# Designing a minibinder for a putative pyridoxamine 5'-phosphate oxidase domain

The target comes from a Candidatus Schekmanbacteria protein containing a putative pyridoxamine 5'-phosphate oxidase domain.

Target sequence: MAKQMTEKEIETLLNELYEGTLMLVDSDRPYGVVCWYCFNGKDIWLGLLPQGRKFECMKKNPNAAFTVFKATDDGWSSVFAEGRIEQVKDREGILIGMKLAAEKYKVPQEVLEAQVEKSAKTPDKSMTFRIKVEKLSGRKSY

Starting binder, 69 residues: MKLTKLKKAVIKLIEELIEYRKKGDEEKALQSMYAVALYAMDNEDLFLKIDDKEAREAFRSVLDSPIFR

Backbone model:
Amino acid sequence: MAKQMTEKEIETLLNELYEGTLMLVDSDRPYGVVCWYCFNGKDIWLGLLPQGRKFECMKKNPNAAFTVFKATDDGWSSVFAEGRIEQVKDREGILIGMKLAAEKYKVPQEVLEAQVEKSAKTPDKSMTFRIKVEKLSGRKSY
Amino acid sequence: MKLTKLKKAVIKLIEELIEYRKKGDEEKALQSMYAVALYAMDNEDLFLKIDDKEAREAFRSVLDSPIFR
Repeated sequence: MAKQMTEKEIETLLNELYEGTLMLVDSDRPYGVVCWYCFNGKDIWLGLLPQGRKFECMKKNPNAAFTVFKATDDGWSSVFAEGRIEQVKDREGILIGMKLAAEKYKVPQEVLEAQVEKSAKTPDKSMTFRIKVEKLSGRKSY
Repeated sequence: MKLTKLKKAVIKLIEELIEYRKKGDEEKALQSMYAVALYAMDNEDLFLKIDDKEAREAFRSVLDSPIFR
């Protein structure tokens, strides 16, 4: 029978893993994509191109969910986040997202600076997205 | 100037990606892929100018990553 994860266990798992599934609403149908992400203790931060079906979905309905899953010989852990997704267009927010990514993914300063500068000049093309998390839970095997 | 320094950093990341894949270091390969993907979003034309076949294939694999879906 599965147990609830503590906040610390949830944070540890989210910081450990690199990929998760973004779940969006496409009218009355679910739509999902696998994404690279970061977690800052509160929200899920994503690097996405602001185009395509995922972008059209979130523009029409910002309701979103995100899940990660880990399985080992000893069992499994799964985190589920629910909230609203938004494109981050302000320099301060973009910098927060890019600093998280630089730490987790070891992004060189030159690449980080180029992306921040580009996004600040063309906010509609920002690749920084955030799920403003409203519910966050985790379950793990016994 | 900024582009030149950035281009050198990205080429180094591509070389690291190739090396980590050969070593089977999946975590470091993924980190390199992420960093290359951030650059590639604005500079897709770069791969058209990569003469080295192995580097071009590594760069192309980044374009198949989650960021571009």

The site spans a target strand carrying Trp36, loops carrying Tyr18, Val107 and Met127, and nearby helices. The binder meets it with two helices and a tail loop. All structures are computed, and every outcome reflects a prediction model's assessment of the interface, not a measurement.

Each variant changes the current lead, which at first is the starting binder.

## Ala9→Val and Arg69→Asn

What is the expected outcome of Ala9→Val with Arg69→Asn? Probably improved binding, and this becomes the current lead.

In the first helix, Ala9 only grazes target Glu110, whereas the larger valine rests against it and Pro108. At the tail's end, Arg69 brushes target Lys54, while asparagine hydrogen-bonds to the target's Val34 backbone and, through its own backbone, to Lys54. Either change could explain the gain.

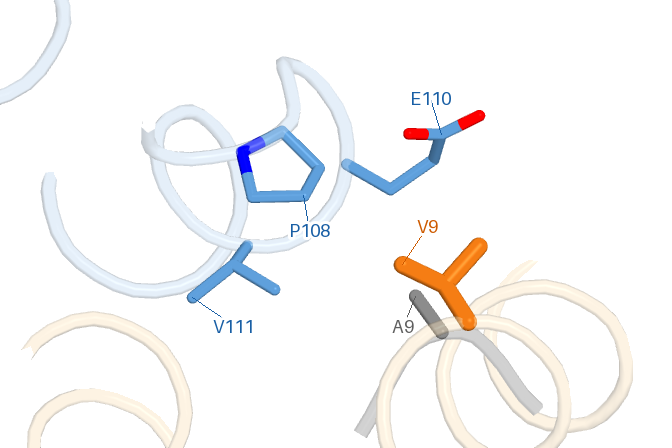
Ala9→Val beside target Pro108, Glu110 and Val111, with the old side chain gray, the new one orange and target residues blue. Dashes in these pictures mark polar contacts in a single prediction; the text goes by what most predictions agree on, which may be fewer bonds.

## Met41→Glu

Is Met41→Glu predicted to be the better binder? No, it is predicted comparable, and the current lead stays.

Like methionine, glutamate at this second-helix position touches target Leu49 and Met127. It adds a salt bridge to target Lys118, perhaps offset by the cost of placing charge beside hydrophobic residues.

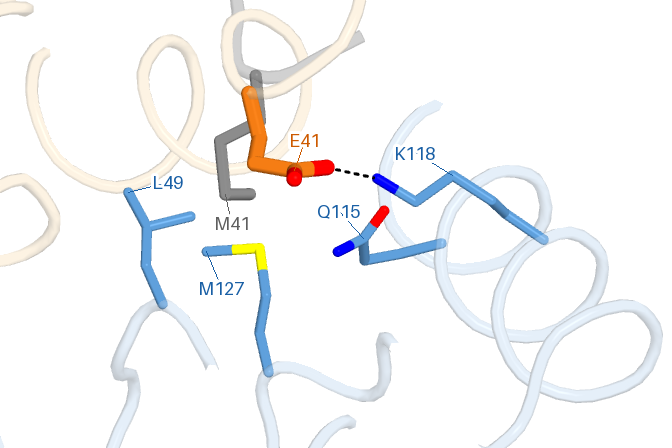
Met41→Glu with target Leu49, Gln115, Lys118 and Met127.

## Pro66→Leu

Should Pro66→Leu be considered a downgrade? Yes, a large predicted downgrade.

The tail's proline lies against target Val34, Cys35 and Trp36. Leucine makes no lasting contact, and neighboring Ser65 and Phe68 lose their hold on target Trp36 and Leu49. Proline's rigid ring may help shape the loop.

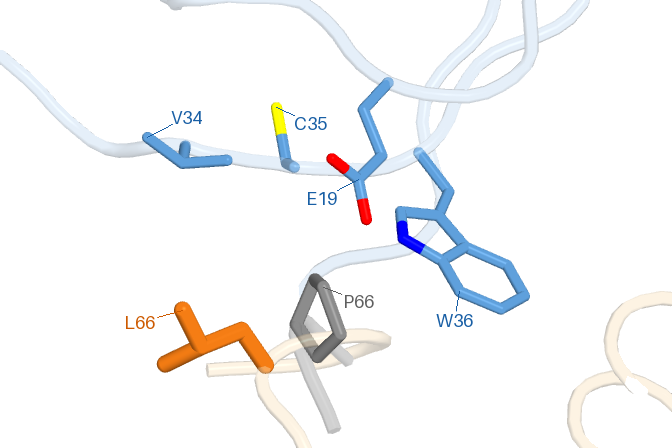
Pro66→Leu with target Glu19, Val34, Cys35 and Trp36.

## Tyr34→Phe and Pro66→Ile

Does Tyr34→Phe with Pro66→Ile compromise predicted binding? Yes, severely.

Tyr34, in the second helix, nestles among target Trp36, Ala101, Tyr105 and Val107. With its hydroxyl and the tail's proline both gone, the binder cannot be placed reliably, and the two effects cannot be separated.

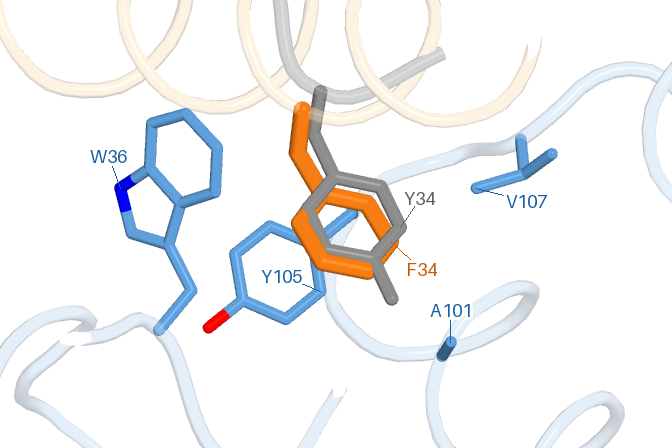
Tyr34→Phe with target Trp36, Ala101, Tyr105 and Val107.

## Leu38→Glu

What is the expected outcome of Leu38→Glu? Probably greatly diminished binding.

Leu38, in the second helix, covers target Val107 and Val111. The variant has no dependable modelled position, plausibly because this greasy patch offers a carboxylate nothing in return for shedding water.

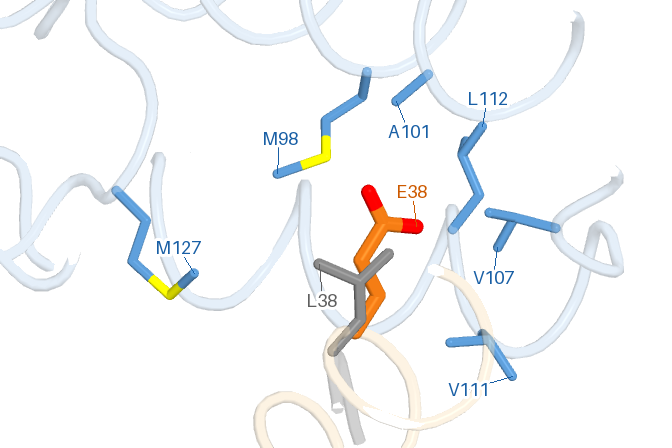
Leu38→Glu laid onto the earlier design's pose, with target Met98, Ala101, Val107, Val111, Leu112 and Met127.

## Leu6→Ile and Leu30→Glu

Is Leu6→Ile with Leu30→Glu predicted to bind better? No, it is predicted far worse.

First-helix position 6 shifts from target Glu110 and Val111 to Ala114. In the second helix, Glu30 keeps leucine's contacts with target Tyr18 and Trp36, hydrogen-bonding to the latter, but loses Tyr105 and sits near negatively charged Glu19. The binder's tail also loosens. Repulsion may contribute, though neither change is tested alone.

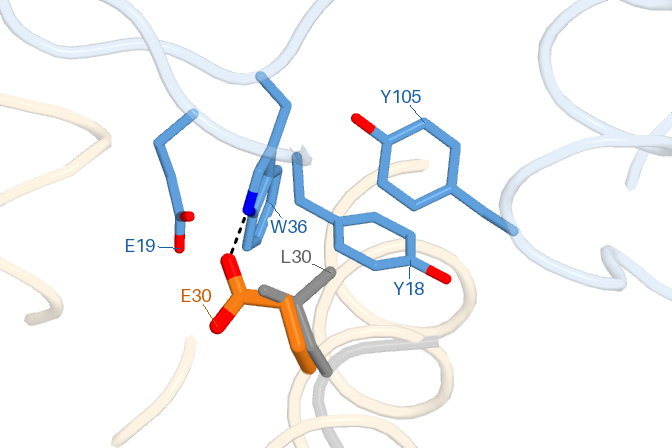
Leu30→Glu with target Tyr18, Glu19, Trp36 and Tyr105.

## Leu30→Thr and Ile67→Phe

Is Leu30→Thr with Ile67→Phe a downgrade? No, it is a predicted upgrade and becomes the current lead.

Thr30 also gives up target Tyr105, but stays against Tyr18 and Trp36 without bringing a charge. In the tail, Ile67 touches only target Trp36, while phenylalanine additionally reaches Gly47 and Met127. That wider hydrophobic coverage may help, but the credit belongs to the pair.

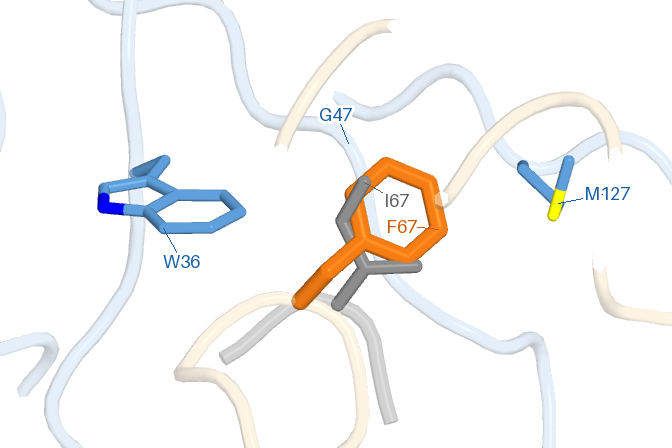
Ile67→Phe with target Trp36, Gly47 and Met127.

## Leu6→Arg and Leu38→Trp

Does Leu6→Arg with Leu38→Trp compromise predicted binding? Yes, it does.

Arg6 loses leucine's contacts with target Glu110 and Val111, and binder Lys5 loses its salt bridge to Glu110. Trp38 keeps target Gln115 but trades Val107 and Val111 for Gly47, Met98 and Met127. Either the ring's bulk or the loosened first helix could be responsible.

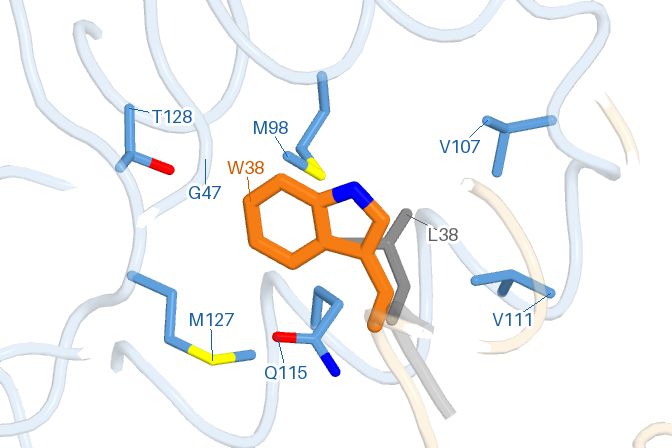
Leu38→Trp with target Gly47, Met98, Val107, Val111, Gln115, Met127 and Thr128.

## Val9→Leu and Leu13→Ile

What is the expected outcome of Val9→Leu with Leu13→Ile? Probably unchanged binding, so neither is kept.

Both first-helix positions still touch target Pro108, and position 9 retains Glu110, although binder Lys5 lets go of it. This surface seems to accept similar aliphatic shapes.

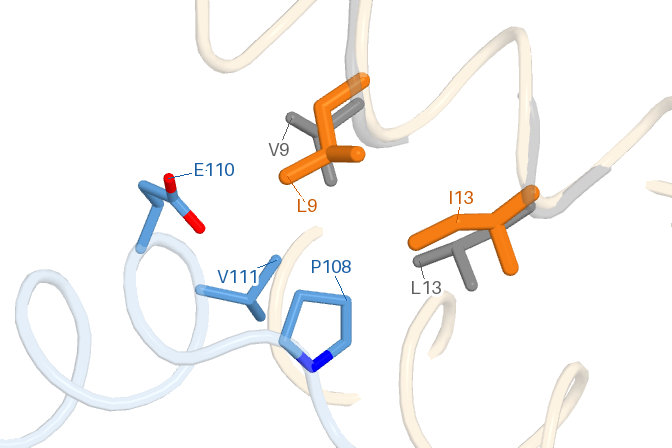
Val9→Leu and Leu13→Ile with target Pro108, Glu110 and Val111.

## Leu6→Tyr and Tyr34→Ile

Is Leu6→Tyr with Tyr34→Ile predicted to be the better binder? No, it is predicted much worse.

Tyr6 makes no stable target contact. Ile34 retains target Trp36 and Tyr105 but misses Ala101 and Val107, and binder Gln31 loses its hydrogen bond to the target's Lys104 backbone. Isoleucine may underfill tyrosine's space, although position 6 could also account for the drop.

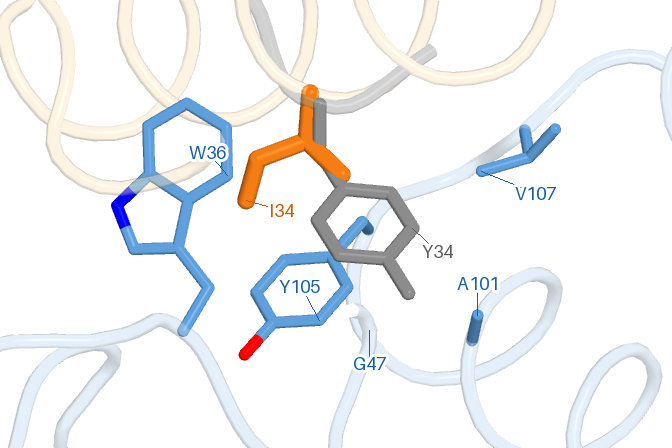
Tyr34→Ile with target Trp36, Gly47, Ala101, Tyr105 and Val107.

## Phe67→Leu

Should Phe67→Leu count as a downgrade? No, it is predicted to be a lateral move, and phenylalanine stays.

Leucine reaches the same target residues, Trp36, Gly47 and Met127. Hydrophobic reach therefore appears to matter more here than aromaticity.

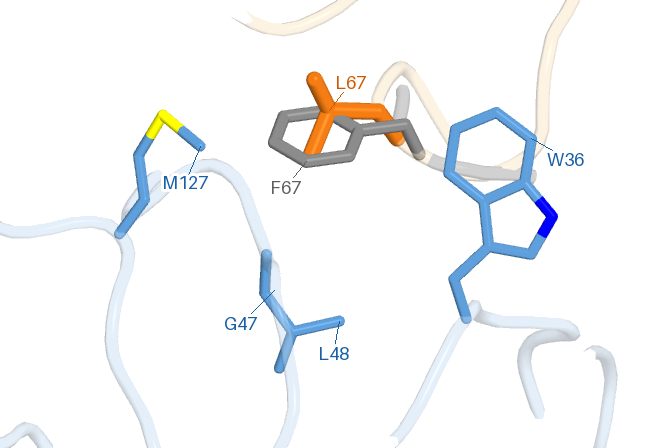
Phe67→Leu with target Trp36, Gly47, Leu48 and Met127.

## Met41→Val

Does Met41→Val compromise predicted binding? No, it improves it, giving a new current lead.

Valine preserves the contacts with target Leu49 and Met127, and binder Asn69 now touches target Val33. A compact, uncharged side chain may fit more easily than flexible methionine or glutamate, though the contacts explain little of the gain.

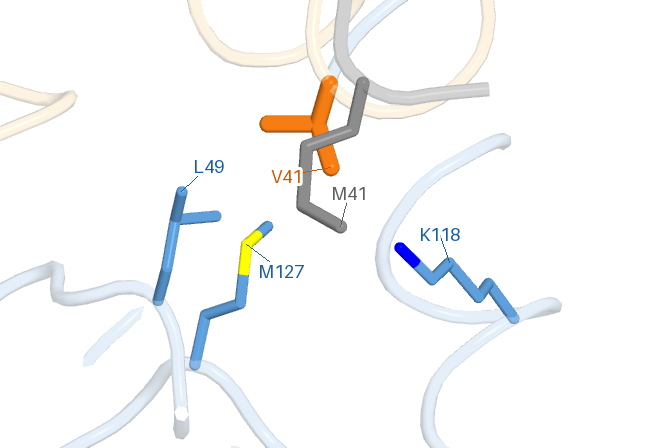
Met41→Val with target Leu49, Lys118 and Met127.

## Ile14→Ser

What is the expected outcome of Ile14→Ser? Probably much weaker binding.

Neither residue at this first-helix position holds a target contact. Yet binder Lys5 and Leu6 pull away from target Glu110, and Leu6 from Val111. Isoleucine may support the binder's own fold, which small, polar serine would do poorly.

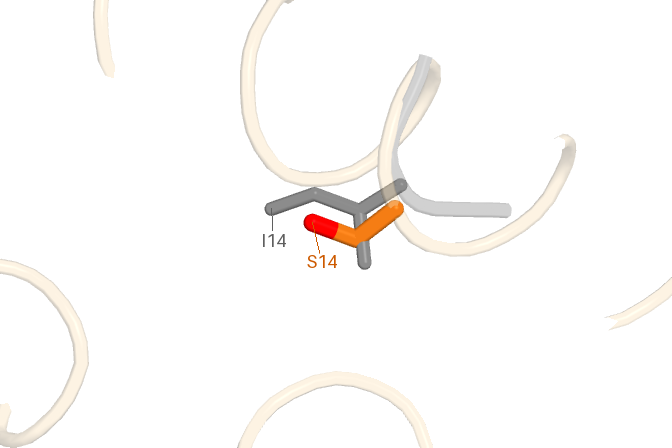
Ile14→Ser, with no target residue close enough to draw.

## Leu6→Trp and Pro66→Ile

Is Leu6→Trp with Pro66→Ile predicted to bind better? No, it is predicted worse.

Trp6 keeps target Val111 but exchanges Glu110 for Ala114. Ile66 retains proline's three partners and adds target Glu19, while binder Phe67 loses target Gly47. Subtly altered loop geometry could contribute, as could the bulky tryptophan.

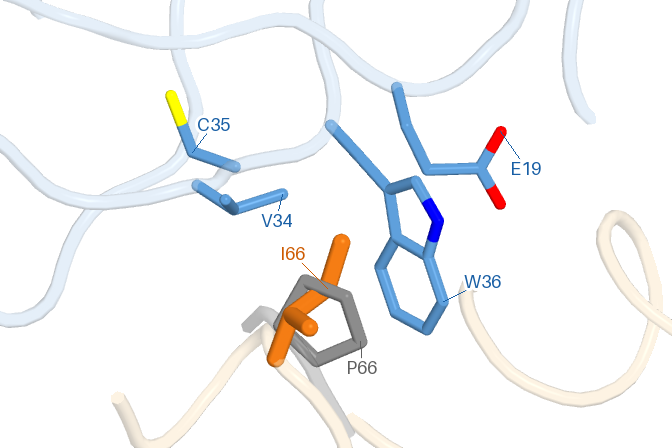
Pro66→Ile with target Glu19, Val34, Cys35 and Trp36.

## Glu27→Lys and Ala35→Ser

Is Glu27→Lys with Ala35→Ser a downgrade? No, the prediction is essentially level, and the current lead stands.

Both lie in the second helix. Lys27 still leans on target Tyr18 but lacks glutamate's hydrogen bond to it. Ala35 rests on target Val107, whereas the more polar serine only skims it and its neighbors.

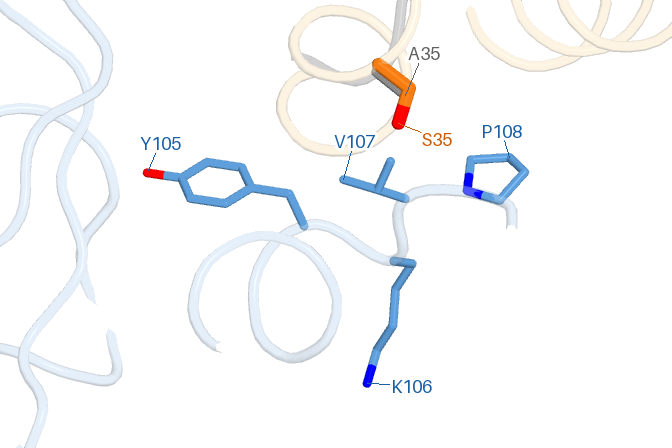
Ala35→Ser with target Tyr105, Lys106, Val107 and Pro108.

## Glu27→Lys

Does Glu27→Lys alone compromise predicted binding? No, it matches the current lead and is not kept.

Again, contact with target Tyr18 survives without the hydrogen bond, so that bond seems dispensable. The result also suggests that Ala35→Ser is roughly neutral.

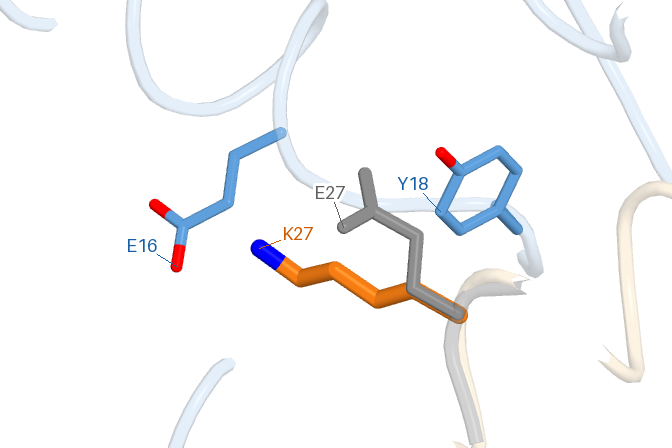
Glu27→Lys with target Glu16 and Tyr18.

## The best design

The best design carries Ala9→Val, Leu30→Thr, Met41→Val, Ile67→Phe and Arg69→Asn. It is predicted to bind far better than the start, with a confidently modelled interface.

Final sequence: MKLTKLKKVVIKLIEELIEYRKKGDEEKATQSMYAVALYAVDNEDLFLKIDDKEAREAFRSVLDSPFFN

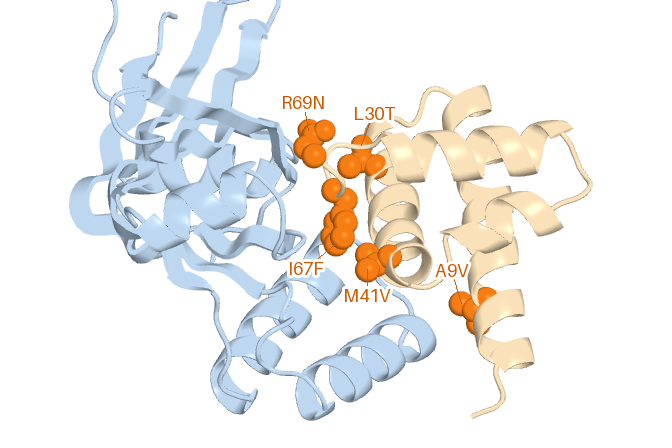
The whole final complex, with the target pale blue, the binder pale orange and side chains that differ from the start as orange spheres.

## What this target wants

The predictions favor a largely hydrophobic second-helix face: Tyr34 between target Trp36 and Val107, Leu38 over target Val107 and Val111, and compact Val41 against target Leu49 and Met127. Uncharged Thr30 suits the spot near target Glu19, while position 27 accepts either charge.

In the tail, they favor Pro66 against the target strand, phenylalanine or leucine at 67, and hydrogen-bonding Asn69. In the first helix, they favor Leu6, medium aliphatic residues at 9 and 13 against target Pro108, and Ile14 as likely structural support. Evidence for positions 6, 9, 13, 30, 34 and 69 comes only from paired changes.

The clearest things to avoid are glutamate at 38, leucine at 66 and serine at 14, each predicted to be very costly alone. Glutamate at 30, tryptophan at 38 and replacements for Leu6 or Tyr34 also deserve caution, since every variant carrying one is predicted to bind less well.